# Changing an antibody Fv against a stress-response A/B barrel protein

The target is Stress-response A/B barrel domain-containing protein.

Target sequence (residues named without a prefix): MVEHVVLFKWKDDASAEAIEEVGRSIIALKDKVPGIIDLAYGEDFTKTRSQGFTHTLVVRMANKETVAFYDSHPEHVKVVTQIRLILDKILAMDIETPRHLPN

Starting Fv (heavy chain H: and light chain L:, each numbered sequentially): VH: QVQLVQSGAEVKKPGASVKVSCKASGYTFTKNTMHWVRQAPGQGLEWMGYIFPVDGATKYAQNFQDRVTMTRDTSISTAYMELSRLRSDDTAVYYCARTNGKDGSPAMDYWGQGTTVTVSS VL: DIVMSQSPSSLSASVGDRVTITCKSSQSDPLMEYYSDKLAWYQQKPGKSPKLLIYWISTRESGVPDRFSGSGSGTDFTLTISSLQPEDFATYYCQQSFLGYTFGQGTKLEIK

All structures and outcomes here come from computation, and none has been measured in an experiment.

## Round 1: L:S36N

What happens when L:S36 in CDR-L1 becomes asparagine?

Prediction: The change is computed to be unfavorable. Neither side chain holds a steady contact with the target, and the only gain, H:V54 against target F69, does not explain the result. The starting design remains the template, the best design so far, on which the next change is made.

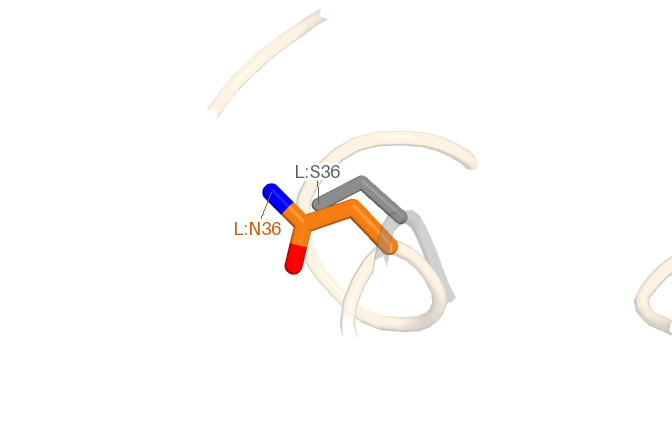
L:S36N, with the old side chain gray and the new one orange; target residues, blue in other close-ups, are too distant to be drawn. Each close-up shows one of several predicted models, with close polar atoms joined by dashes; some don't hold up in repeat predictions, and the text doesn't count them.

## Round 2: H:F52Y and L:F98W

How does the design respond to two larger aromatics, H:F52Y and L:F98W?

Prediction: It becomes a much poorer predicted binder. In CDR-H2, H:Y52 still lies against target F69 and H73 and adds hydrogen bonds to the backbone of F69 and Y70. In CDR-L3, however, L:W98 loses the phenylalanine's contact with target R84, and L:D29 also stops packing there. These losses may outweigh the new bonds, though either change could be responsible.

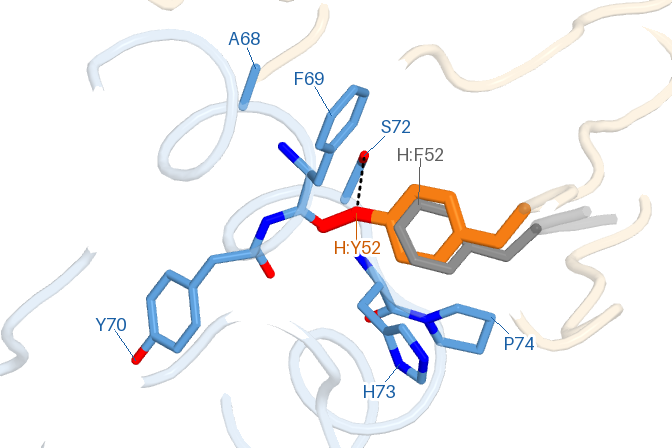
H:F52Y beside target F69, Y70, S72, H73 and P74.

## Round 3: H:T58Y and L:D29E

What follows from pairing H:T58Y with L:D29E?

Prediction: The pair is computed to be unfavorable. Tyrosine, like threonine, only grazes target P74. The longer L:E29 keeps both the packing and the salt bridge with target R84. Elsewhere, L:Y35 loses its hydrogen bond to target D71, which may account for part of the cost.

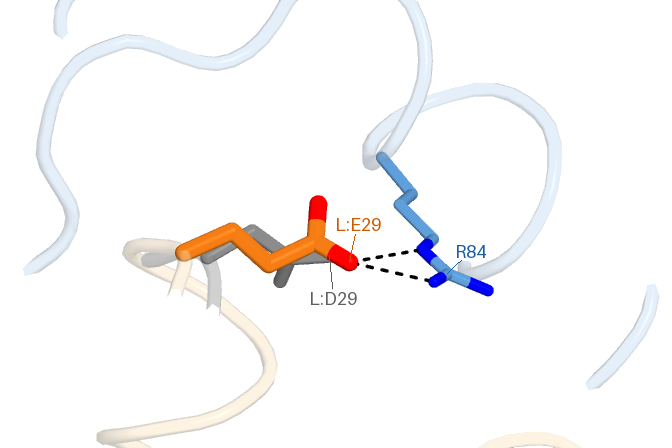
L:D29E beside target R84.

## Round 4: H:V54L and H:A57T

What do H:V54L and H:A57T do together in CDR-H2?

Prediction: They give a much poorer predicted binder, which cannot be placed reliably on the target. In the template, H:V54 has no steady contact, while the small H:A57 rests against target P74. Both replacements are bulkier, so crowding is plausible, but there are no dependable new contacts to confirm it.

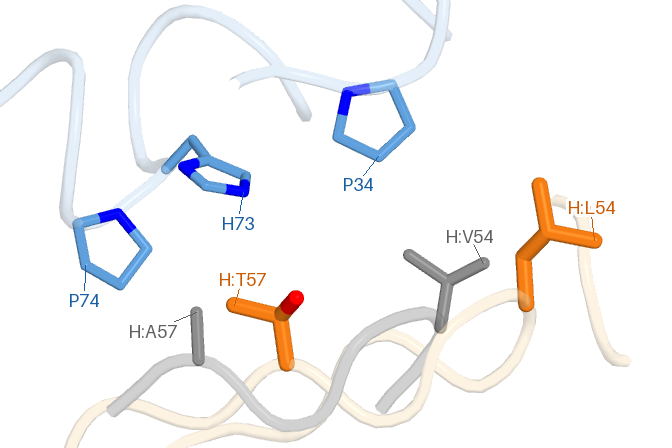
H:A57T and H:V54L with target P34, H73 and P74.

## Round 5: L:L31Q and L:F98M

How does the light chain fare with L:L31Q and L:F98M?

Prediction: This combination is computed to be strongly unfavorable, and its binding orientation is uncertain. In the template, L:L31 sits among target V80, I83, R84 and L87, and L:F98 leans on R84. A polar amide probably suits that largely hydrophobic patch poorly, although trading a rigid ring for flexible methionine may also contribute.

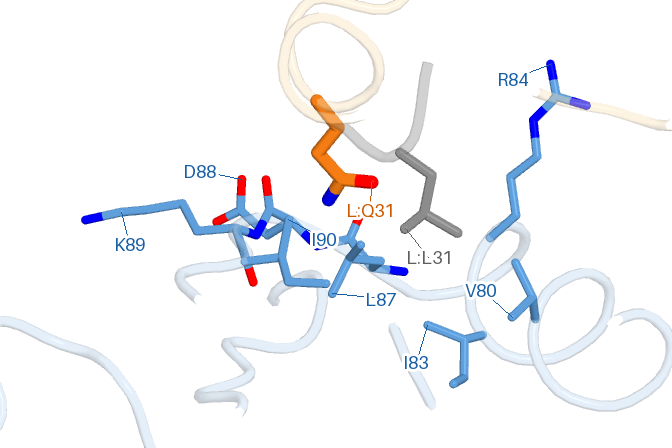
L:L31Q laid onto the template's pose, near target V80, I83, R84 and L87.

## Round 6: H:T33I and L:M32I

What is the effect of two isoleucines, H:T33I in CDR-H1 and L:M32I in CDR-L1?

Prediction: The result is a better predicted binder, and both changes enter the template. Before and after, H:33 only brushes target S72 and L:32 only brushes R84, while L:L99 loses its contact with V80. These contacts do not explain the gain, and neither change can be credited alone.

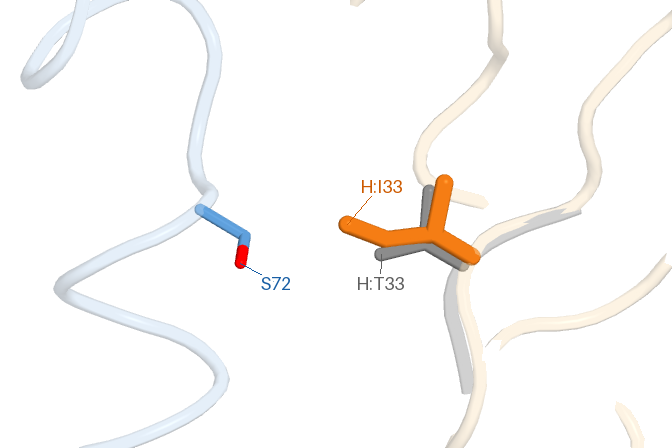
H:T33I beside target S72.

## Round 7: H:F52H and L:I32Q

What comes of the more polar side chains in H:F52H and L:I32Q?

Prediction: Together they are computed to be strongly unfavorable. H:H52 keeps target F69 and H73 as neighbors and hydrogen bonds to the F69 backbone, but it lacks the phenylalanine's contact with P74. L:Q32 stays at the fringe of target R84. Nearby, L:Q27 loses its hydrogen bond to R84, and L:L31 gains contact with I90. The smaller, more polar ring may cover its patch less well, though its effect is not isolated.

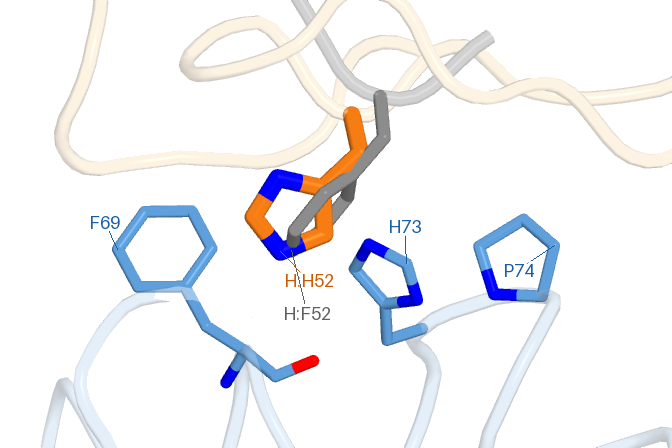
H:F52H with target F69, H73 and P74.

## Round 8: L:L31I and L:L99P

What happens when two leucines are replaced, through L:L31I and L:L99P?

Prediction: The changes are computed to be favorable, and both are carried forward. L:I31 preserves the contacts with target V80, R84 and L87. In CDR-L3, L:P99 gives up R84 and only skims V77 and T81, but L:I32 now settles against R84 and L:F98 against V80. Proline restricts the backbone and isoleucine branches close to it, so either might help position these neighbors.

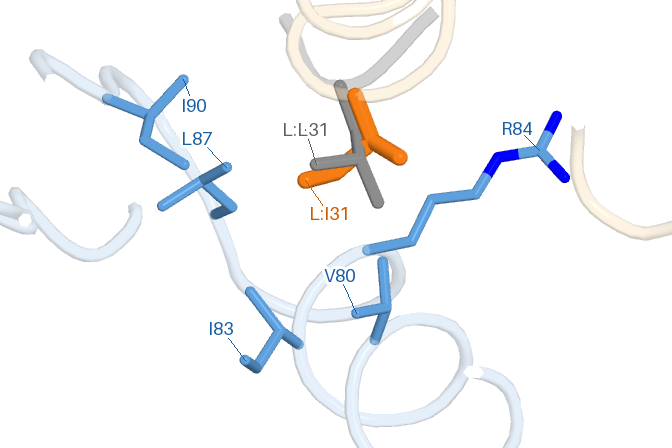
L:L31I among target V80, I83, R84, L87 and I90.

## Round 9: H:T58S

What does removing a methyl group through H:T58S do?

Prediction: The change is computed to be roughly neutral, and the template keeps threonine. Both side chains scarcely reach target P74, which suggests that the methyl adds little to the interface.

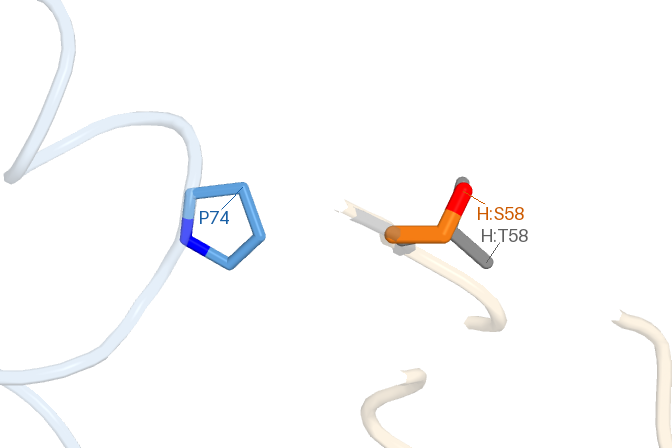
H:T58S beside target P74.

## Round 10: H:A57V

How does CDR-H2 respond to H:A57V?

Prediction: Valine makes a poorer predicted binder. It rests on target P74 as alanine does, but H:K59 loses contact with target V77. The branched side chain may nudge the loop out of place, an inference that also fits round 4, which includes threonine here.

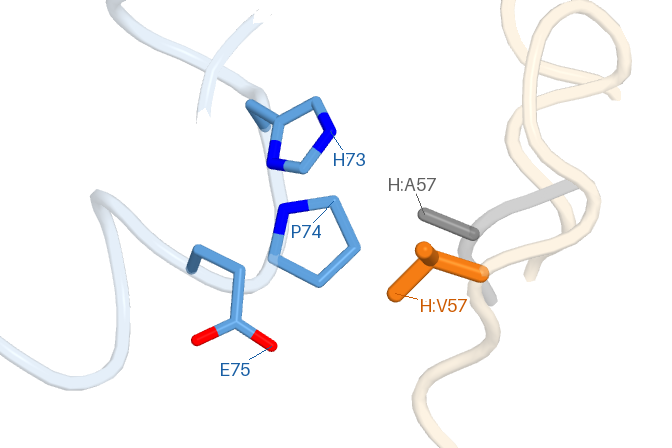
H:A57V with target H73, P74 and E75.

## Round 11: L:I32L and L:P99L

What results from introducing leucine twice, as L:I32L and L:P99L?

Prediction: Computed binding is about the same, so the template stands. L:L32 meets target R84 just as isoleucine does. L:L99 reaches V80 and R84, and L:Y35 gains a hydrogen bond to D71. Meanwhile, L:F98 loses V80 and H:I33 loses a contact it has in the template with F69. The gains and losses appear to cancel.

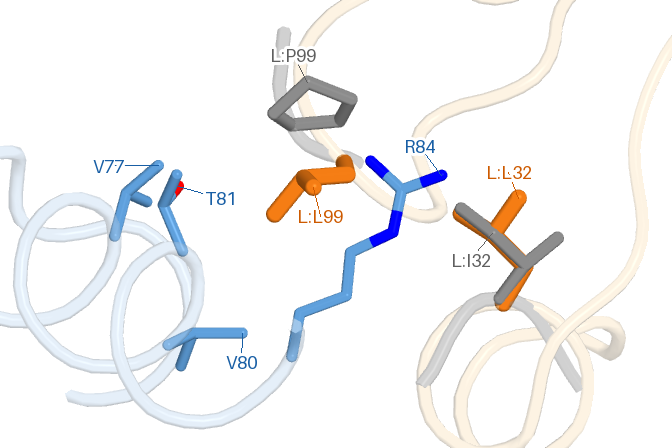
L:P99L and L:I32L with target V77, V80, T81 and R84.

## Round 12: H:K31M and L:P99L

What if L:P99L is paired with H:K31M in CDR-H1?

Prediction: This pairing is computed to be unfavorable. Methionine, like lysine, hardly touches target F69. L:L99 again reaches V80 and R84 while L:F98 loses V80, suggesting that the two compete for that surface. The same exchange occurs in the neutral round 11, so it does not by itself explain the decline.

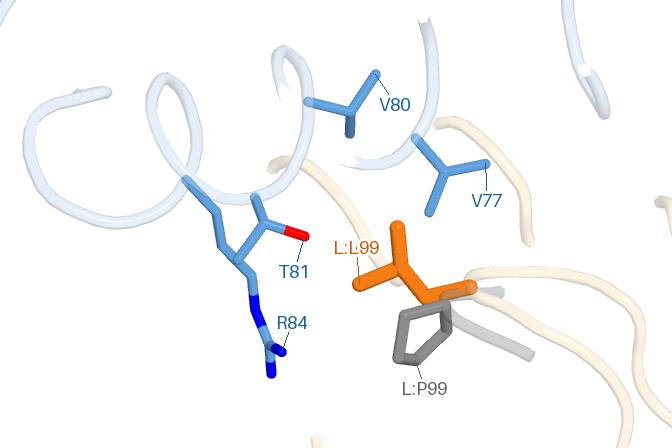
L:P99L with target V77, V80, T81 and R84.

## Round 13: L:S36N

How does L:S36N behave on the current template?

Prediction: Here it yields a better predicted binder and joins the template. L:N36 has no steady target contact, but its neighbors change partners. L:Y34 now packs against target D71 and hydrogen bonds to it, and L:Y35 bonds to the D71 backbone. In exchange, L:P30 leaves L87 and D88, and L:Y34 leaves I90. Asparagine may act indirectly by reshaping CDR-L1. Since the same change is unfavorable in round 1, its value seems to depend on the changes adopted in between.

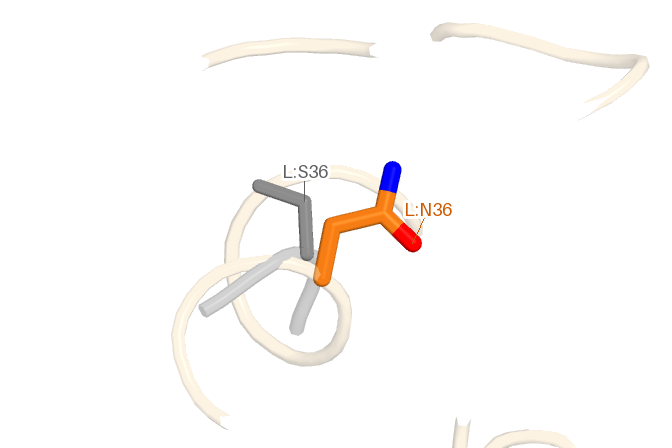
L:S36N, with no target residue near enough to be drawn.

## Round 14: H:F52Y and L:F98L

What does H:F52Y do alongside L:F98L?

Prediction: The variant is a poorer predicted binder. H:Y52 hydrogen bonds to the target F69 backbone and stays against F69 and H73, but gives up S72 and P74. Where L:F98 covers V77 and V80, leucine only grazes V80. L:Y34 also loses both its interactions with D71. Reduced packing at either changed site could contribute.

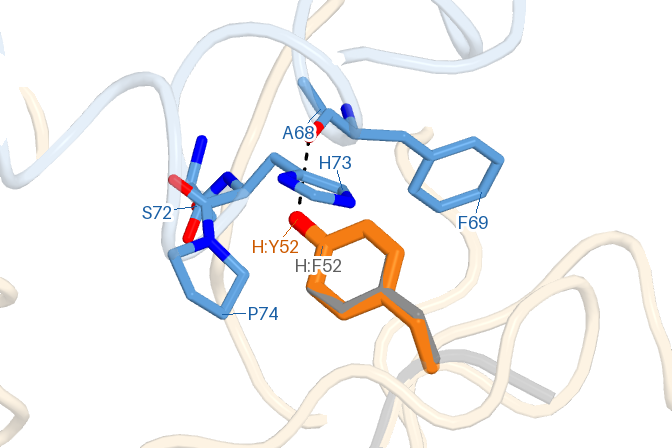
H:F52Y with target A68, F69, S72, H73 and P74.

## Round 15: H:I33D and L:D29S

What happens when H:I33D adds a negative charge and L:D29S removes one?

Prediction: The pair is computed to be strongly unfavorable, with no trustworthy placement on the target. In the template, H:I33 lies against target F69, and L:D29 forms a salt bridge with R84. A carboxylate is costly to bury beside a nonpolar ring, and serine cannot supply an ion pair, so either change might be responsible.

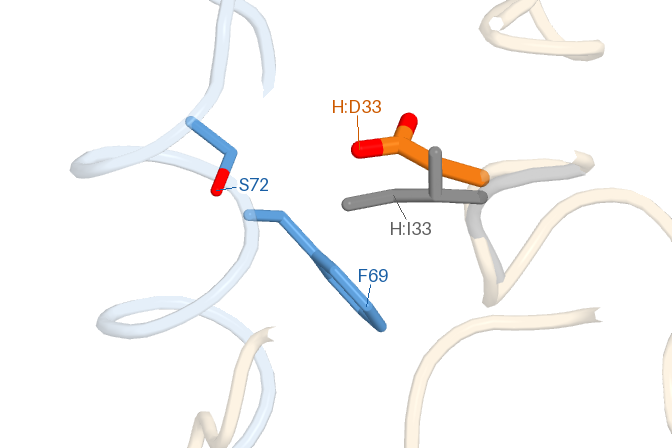
H:I33D laid onto the template's pose, near target F69 and S72.

## The final design

The best design is the template from round 13, carrying H:T33I, L:L31I, L:M32I, L:S36N and L:L99P. It is a much better predicted binder than the start, and its interface is modelled with confidence.

Final sequence: VH: QVQLVQSGAEVKKPGASVKVSCKASGYTFTKNIMHWVRQAPGQGLEWMGYIFPVDGATKYAQNFQDRVTMTRDTSISTAYMELSRLRSDDTAVYYCARTNGKDGSPAMDYWGQGTTVTVSS VL: DIVMSQSPSSLSASVGDRVTITCKSSQSDPIIEYYNDKLAWYQQKPGKSPKLLIYWISTRESGVPDRFSGSGSGTDFTLTISSLQPEDFATYYCQQSFPGYTFGQGTKLEIK

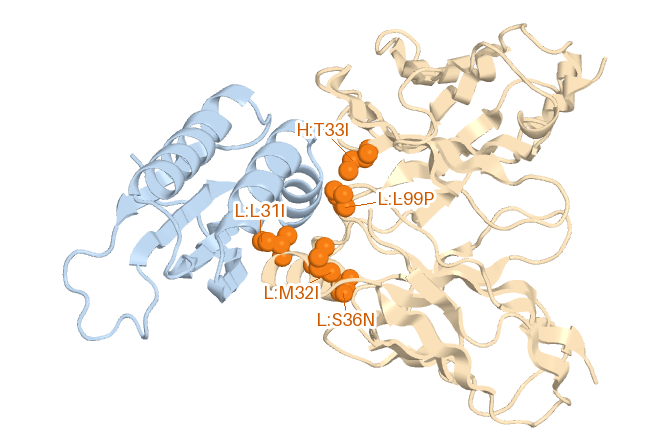
The whole final complex, with the target pale blue, the binder pale orange and side chains that differ from the start as orange spheres.

## What this target wants from a binder

Around target F69, S72, H73 and P74, the predictions favor nonpolar packing from phenylalanine at H:52, isoleucine at H:33 and a small alanine at H:57. Hydrogen bonds complete this patch, from H:Y50 and L:Y101 to S72 and from H:D55 to H73.

Along target V77, V80, R84 and L87, they favor hydrophobic side chains at L:31 and L:32 and phenylalanine at L:98, with proline beside it. The target's charges take complementary partners: R84 pairs with L:D29 and hydrogen bonds to L:Q27, while D71 pairs with L:K38 and hydrogen bonds to L:Y34 and L:Y35. L:N36 appears to support those tyrosines, but its benefit depends on the surrounding sequence.

The predictions argue against extra bulk at H:57. With less certainty, because these changes come in pairs, they also discourage replacing H:F52 or L:F98, making L:31 polar, charging H:33 or removing the charge at L:29. An added hydrogen bond is not enough to justify a change: every replacement at H:52 gains at least one, yet each belongs to a poorer predicted binder.